Student: The target is the cation tolerance protein CutA, from Gammaproteobacteria.

Target sequence: MTKAILILCSCPGQIAAEQLAKTLVDSKYAACVTILPTVTSVYRWNDSIETANESLLLIKTNSKHYQALEDTIKQQHPYAIPEIIALPIEHGLASYLSWIEQCTDL

Starting minibinder: SSSAAARRAMNLISRLLAIAEESDDPERTRQAYDEIRTIIRRQLRDYPDDPEVRAFASVVLALVDYLEALRQ

Modelled complex:
Amino acid sequence: MTKAILILCSCPGQIAAEQLAKTLVDSKYAACVTILPTVTSVYRWNDSIETANESLLLIKTNSKHYQALEDTIKQQHPYAIPEIIALPIEHGLASYLSWIEQCTDL
Amino acid sequence: SSSAAARRAMNLISRLLAIAEESDDPERTRQAYDEIRTIIRRQLRDYPDDPEVRAFASVVLALVDYLEALRQ
């Protein structure tokens, strides 16, 4: 297990995703944010199956920053309950993992 | 809180409208209008019984439809 985590967060579209990504990187709470510009979200709401087009952020950071990152997203995200899910990064290229540490060293 | 989330949604919608007005790129304009609709639909799902949310959503959706129709 590394100290790095991958956080998934969906946004209503690429404009909102870019704004949030820049905030997270500028604050050093994230080393890198990759944006998948168009994803399809399918879910059940009120006995109906709903479909929405959204953007998905892939956020790479140090696990020590999870709570600060979550708080920052919640302060900027337009949804009442934003999707924020963290996954541990089990393996990675050592130089890339070191770069994540350096970028997020506060 | 629902009022804090509503305020964040309103602020983003205002910025998206400004981007749509300023942009010379039809793709960027359509993208901004579509993002506004996604935000509004999510607000209606998150607050189905809030009359202020319903009123705001109705006004914004009508405005976006009108502005988009003017560009065609």

Every structure here, and every gain, loss or tie, is a computational estimate rather than a measurement.

The first trial swaps L12I/I39M in the binder. Leu12 rests against target Ala16 and Pro78, and Ile39 against target Pro12 and Pro78. What happens?

Tutor: The design ranks far worse. Met39 keeps its partners, but Ile12 loses target Ala16, and the salt bridge from binder Arg28 to target Glu18 disappears. Both swaps stay hydrophobic, so shape may be the problem, though neither can be blamed alone.

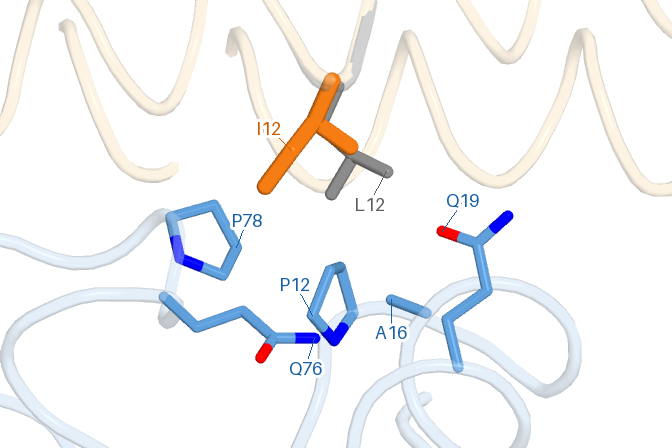
L12I near target Ala16 and Pro78, with the old side chain gray, the new one orange and target residues blue. Here and below, any dashes link polar atoms that lie close in one sampled model; a bond that most other predictions lack is treated as absent in the text.

Student: What about E35D/Q43N? Glu35 hydrogen-bonds to the backbone of target Gln14, Ile15 and Ala16, and Gln43 to that of target Pro78.

Tutor: This ranks better and becomes the baseline. Asp35 keeps the bonds to Ile15 and Ala16, and Asn43 keeps the one to Pro78. Binder Ile19 now reaches target Gln19, and binder Gln31 meets target Gln14 and Ile15. Aspartate suits the exposed backbone NH groups at the start of a helix, and the shorter side chains may let the binder settle closer.

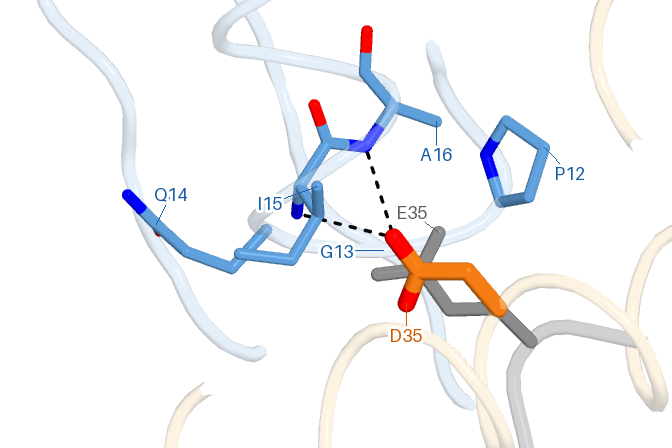
E35D beside target Gly13, Gln14, Ile15 and Ala16.

Student: Next is A5V/I39V/E68Q. Ala5 grazes target Pro78 and Ala80, Ile39 lies against both target prolines, and Glu68 has no lasting contact.

Tutor: It ranks far worse. Val5 meets Ala80 and Val39 keeps both prolines, while binder Arg28 loses its salt bridge and binder Ile19 leaves target Gln19. The local contacts don't explain so large a drop.

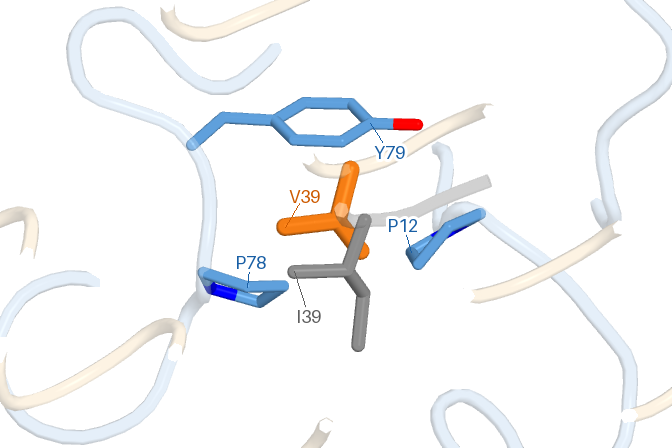
I39V with target Pro12, Pro78 and Tyr79.

Student: And R28E/R42K? Arg28 pairs with target Glu18, while Arg42 pairs with target Glu54 and leans on target Tyr79.

Tutor: The pair ranks far worse. Lys42 preserves both contacts and adds target Tyr43, but Glu28 has no steady partner. Putting a negative charge near Glu18 is a plausible cause, although the lysine may contribute.

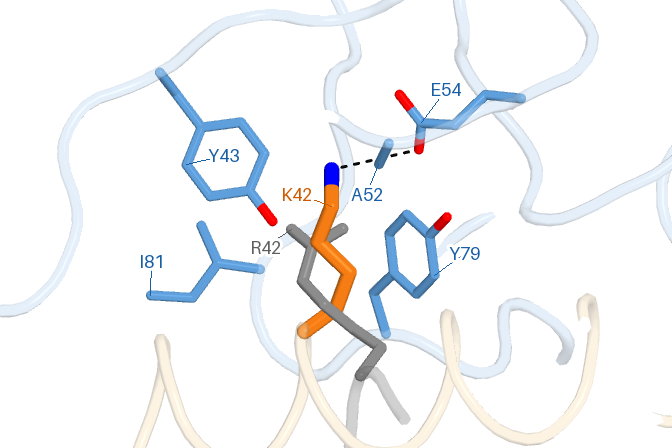
R42K among target Tyr43, Glu54 and Tyr79.

Student: How does R41E/D46E fare? Arg41 makes no consistent contact, and Asp46 touches target Ala80 and bonds to its backbone.

Tutor: The ranking is about the same, so the baseline stays. Glu46 keeps that bond and stretches to target Trp45 and Tyr79, while Glu41 remains unengaged. Binder Arg42 loses its salt bridge to target Glu54, perhaps offsetting the added contact.

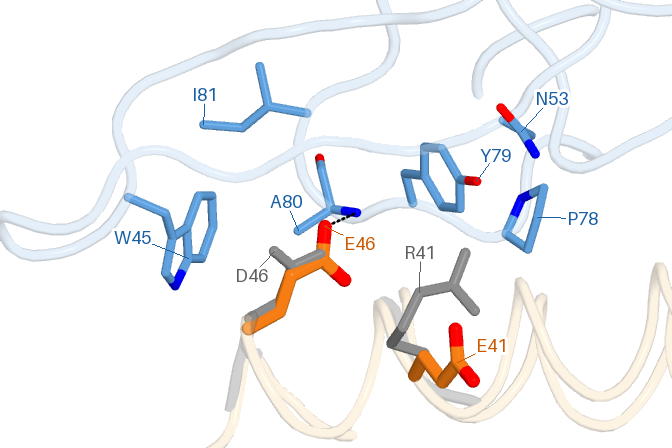
D46E and R41E, with target Trp45, Tyr79 and Ala80.

Student: Then comes A32L/N43F. Ala32 just brushes target Ile15, and Asn43 bonds to the backbone of target Pro78.

Tutor: That ranks far worse. Leu32 still only brushes Ile15, and Phe43 merely skims target Pro78 and Ala80. A phenyl ring cannot replace the amide's hydrogen bond, so the added bulk seems to cost a polar contact for little return.

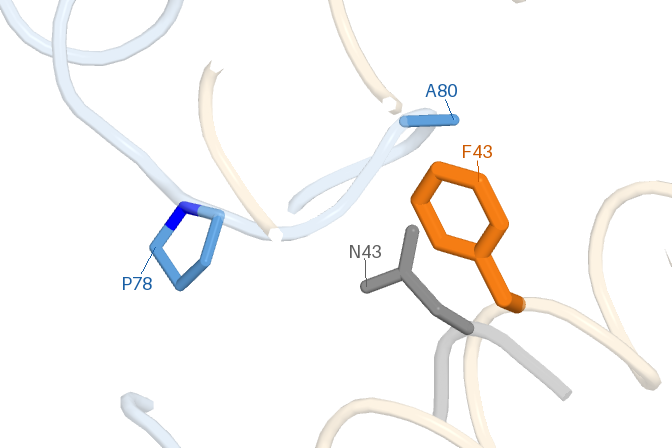
N43F near target Pro78 and Ala80.

Student: What of L12V/R28E? Leu12 sits against target Pro78, and Arg28 has its salt bridge to target Glu18.

Tutor: The result ranks far worse. Val12 still touches Pro78, but Glu28 finds no partner, and binder Ile19 and Gln31 lose contacts. Both designs with Glu28 drop, which supports the charge argument without isolating it.

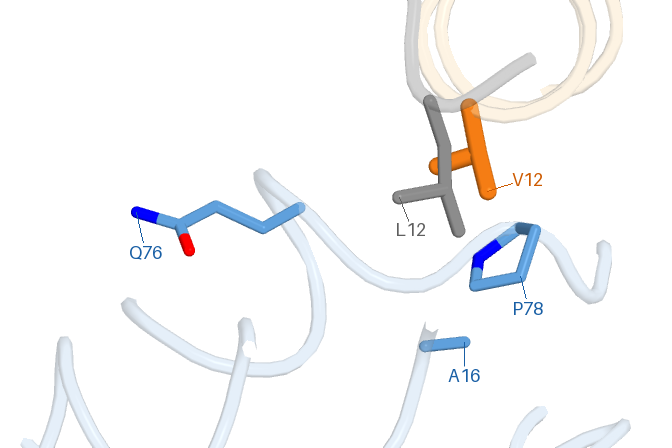
L12V with target Ala16, Gln76 and Pro78.

Student: Now I39V/R42Y. Ile39 contacts target Pro12 and Pro78, and Arg42 contacts target Glu54 and Tyr79.

Tutor: It ranks far worse than the baseline. Val39 keeps its partners, and Tyr42 spreads across target Tyr43, Ala52 and Tyr79 and hydrogen-bonds to Glu54. But the salt bridges from binder positions 42 and 28 are gone. The ring may shift the binder, so broader local contact need not mean a better fit.

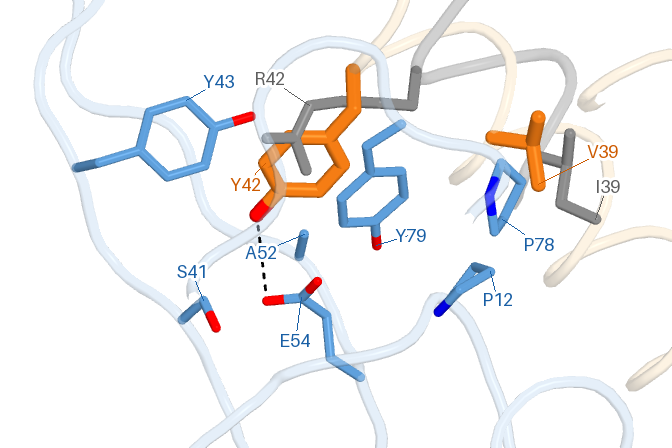
R42Y and I39V among target Pro12, Tyr43, Glu54, Pro78 and Tyr79.

Student: What does L16M/T38Y do? Leu16 touches target Ile15, and Thr38 touches target Pro12.

Tutor: The design ranks far worse. Met16 retains Ile15, and Tyr38 adds target Ala52 and Tyr79. However, binder Gln31 leaves target Gln14 and Ile15, and binder Asp35 leaves target Gly13. Possibly the large ring levers the binder's second helix away from that patch.

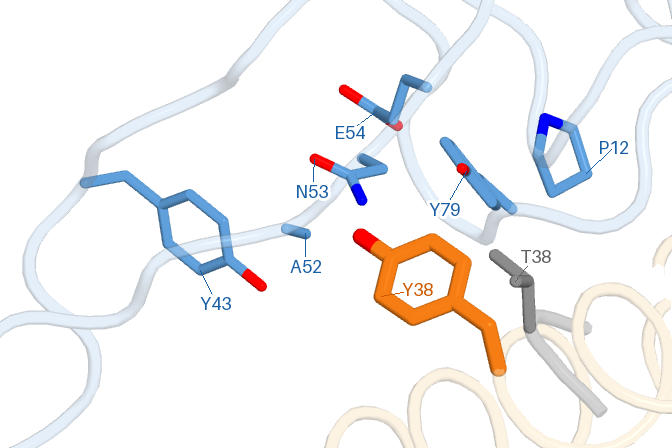
T38Y beside target Pro12, Ala52 and Tyr79.

Student: And L12Y/R42I? Leu12 meets target Pro78, while Arg42 meets target Tyr79 and pairs with target Glu54.

Tutor: This ranks far worse. Tyr12 adds target Gln76 and a hydrogen bond to the backbone of target Ala16. Ile42 keeps Tyr79 but cannot form a salt bridge, and binder Arg28 loses its own too. Crowding at position 12 or the missing charge at 42 could be responsible.

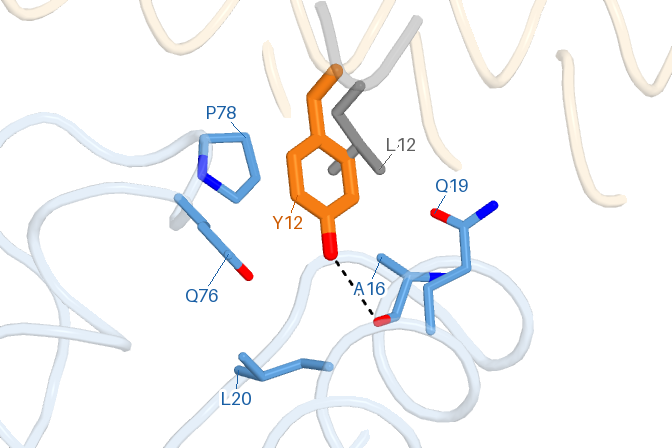
L12Y near target Ala16, Gln76 and Pro78.

Student: Next, I19A/Q31L/R54Q. Ile19 lies against target Ile15 and Gln19, Gln31 against target Gln14 and Ile15, and Arg54 has no steady partner.

Tutor: There is no real change in rank, and the baseline holds. Ala19 hardly reaches its former neighbors, Leu31 contacts only Ile15, and Gln54 stays unengaged. Either Ile19 matters little, or leucine against the hydrophobic Ile15 makes up for it.

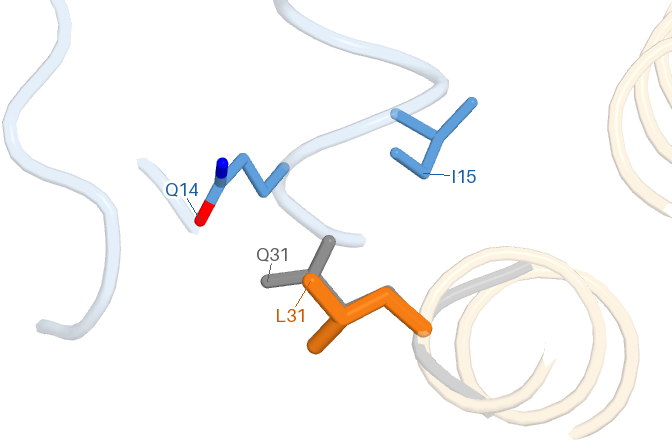
Q31L next to target Gln14 and Ile15.

Student: What about Q31L/D46E? Gln31 touches target Gln14 and Ile15, and Asp46 bonds to the backbone of target Ala80.

Tutor: Together they rank better, and both enter the baseline. Leu31 lies against Ile15, and Glu46 keeps its bond while reaching target Trp45 and Tyr79. Binder Arg42 loses its salt bridge, and binder Asn43 its backbone bond. Added nonpolar contact may outweigh those losses. Each swap has appeared in a tie, so either both are needed or their earlier companions masked a benefit.

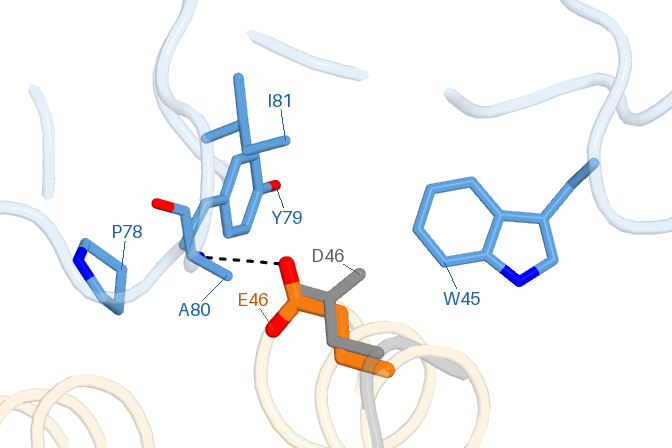
D46E with target Trp45, Tyr79 and Ala80.

Student: Then A5V/S23T/T38N. Ala5 touches target Ala80, Ser23 is in a loop with no lasting contact, and Thr38 touches target Pro12.

Tutor: This ranks better and is carried forward as the baseline. Val5 keeps Ala80, Thr23 stays unengaged, and Asn38 adds a hydrogen bond to Pro12's backbone. Binder Asp35, Arg42 and Asn43 regain backbone bonds to target Gln14, Ile81 and Pro78, respectively. The small amide may help seat the helix, though the three swaps share the credit.

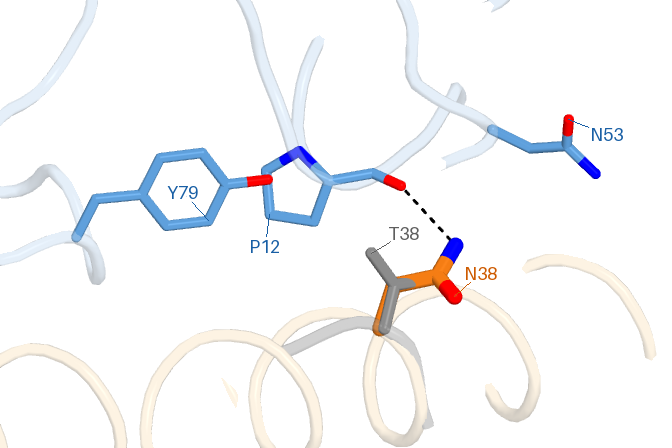
T38N beside target Pro12, Asn53 and Tyr79.

Student: How about I39V/Y47F/L67K? Ile39 contacts target Pro12 and Pro78, Tyr47 contacts target Ala80, and Leu67 has no regular target partner.

Tutor: It ranks about level, leaving the baseline in place. Val39 holds both prolines, Phe47 only grazes Ala80, and Lys67 makes no steady contact. Binder Arg42 and Asn43 lose their backbone bonds, apparently at little net cost.

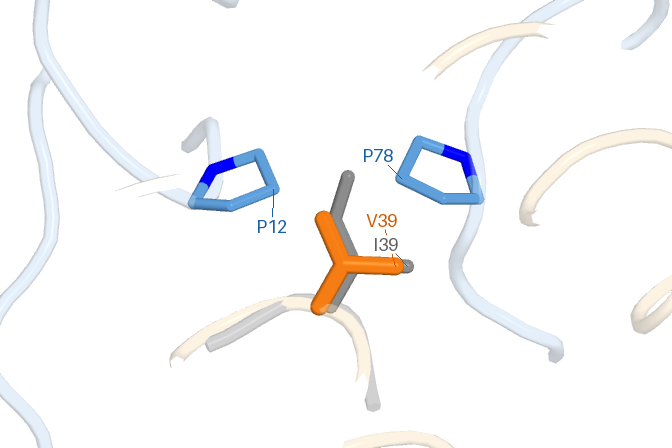
I39V near target Pro12 and Pro78.

Student: And R15S/I39V? Arg15 leans on target Gln19, and Ile39 on those same prolines.

Tutor: The ranking is essentially unchanged, so neither swap is kept. Ser15 hydrogen-bonds to Gln19, and Val39 retains its contacts. Valine seems adequate on this baseline, suggesting that its earlier drops depend on the accompanying swaps or the older sequence.

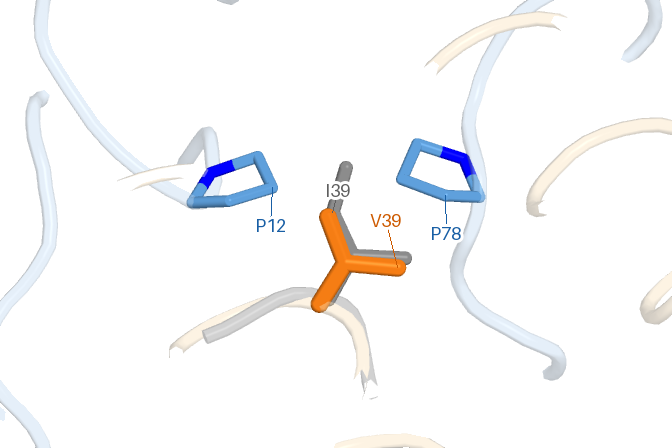
I39V with target Pro12 and Pro78.

Student: Now L12F/I19L/R45P. Leu12 touches target Pro78, and Ile19 touches target Ile15 and Gln19. Arg45 hydrogen-bonds to target Tyr43, pairs with target Glu50, and rests on target Trp45, with a bond from its own backbone.

Tutor: The design ranks far worse. Phe12 adds target Ala16, Leu19 loses Ile15, and Pro45 keeps only nonpolar contact with Trp45. Proline has no charge or backbone NH and tends to disrupt helices, making it a likely culprit. Still, every design that replaces Leu12 has also dropped.

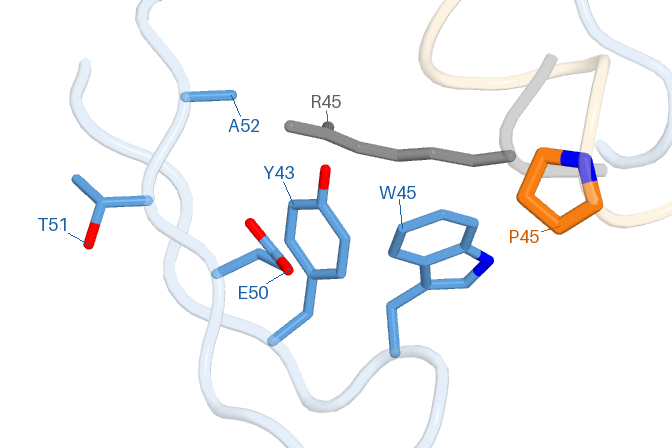
R45P near target Tyr43, Trp45 and Glu50.

Student: What happens with R15S/I19A? Arg15 touches target Gln19, and Ile19 touches target Ile15 and Gln19.

Tutor: It ranks about the same, and the baseline stands. Ser15 bonds to Gln19, Ala19 makes only faint contact, and binder Leu12 gains target Ala16. Since each swap now features in two ties, this edge appears tolerant of small side chains.

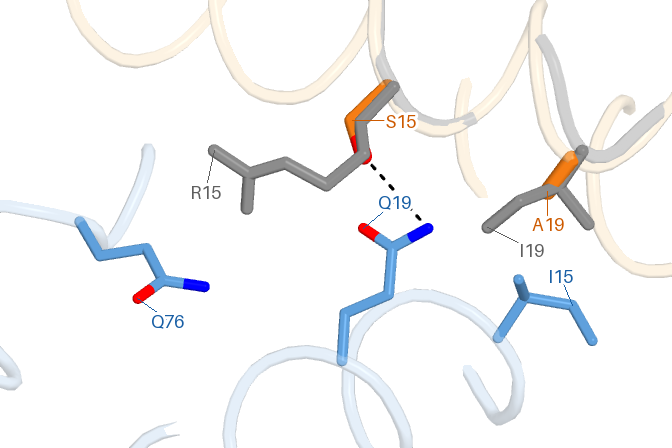
I19A and R15S beside target Ile15, Gln19 and Gln76.

Student: And L16H/E46F? Leu16 rests against target Ile15. Glu46 touches target Trp45, Tyr79 and Ala80, and bonds to Ala80's backbone.

Tutor: That ranks far worse. The binder's placement is too uncertain to describe new contacts. Histidine brings polarity to a hydrophobic spot, and phenylalanine cannot make glutamate's hydrogen bond, but either explanation is conjecture.

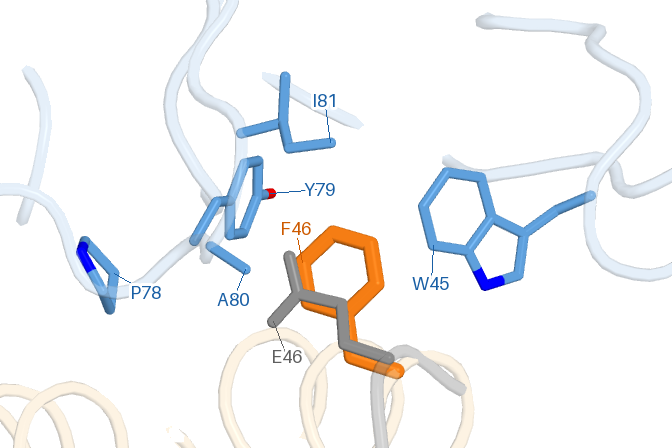
E46F with target Trp45, Tyr79 and Ala80.

Student: Which design is best overall?

Tutor: The baseline carrying A5V/S23T/Q31L/E35D/T38N/Q43N/D46E. It ranks far better than the start, and its interface is predicted with confidence.

Final sequence: SSSAVARRAMNLISRLLAIAEETDDPERTRLAYDDIRNIIRRNLREYPDDPEVRAFASVVLALVDYLEALRQ

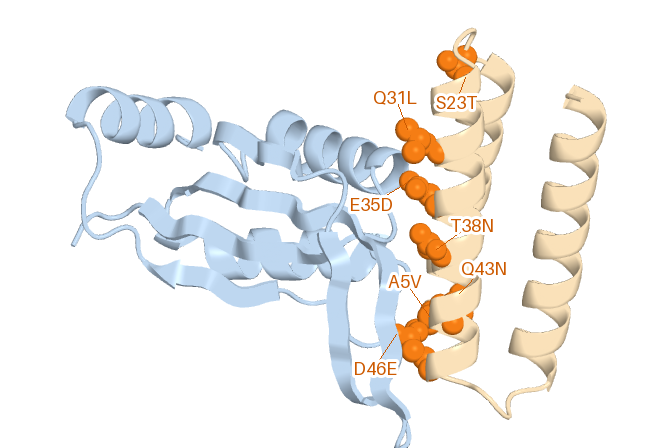
The whole final complex, with the target pale blue, the binder pale orange and side chains that differ from the start as orange spheres.

Student: So what does this target want from a binder?

Tutor: The predictions favor polar side chains sized to reach its exposed backbone. Binder Asp35 caps the target helix at Gln14 to Ala16, and Asn38, Asn43 and Glu46 bond to target Pro12, Pro78 and Ala80, respectively. Binder Arg8, never swapped, bonds to the backbone of target Lys74, His77 and Tyr79.

They also favor moderate hydrophobic side chains: binder Leu16 and Leu31 against target Ile15, Leu12 against target Pro78, and isoleucine or valine at 39 against both prolines. Arginine suits binder position 28, facing target Glu18, position 42, beside target Tyr79 and Ile81, and position 45, among target Tyr43, Trp45 and Glu50. Binder positions 15 and 19 look forgiving.

The predictions argue against replacing binder Leu12, an acid at 28, proline at 45, histidine at 16, and aromatic rings at 38, 42, 43 or 46. Those swaps all come with others, so each warning is an inference.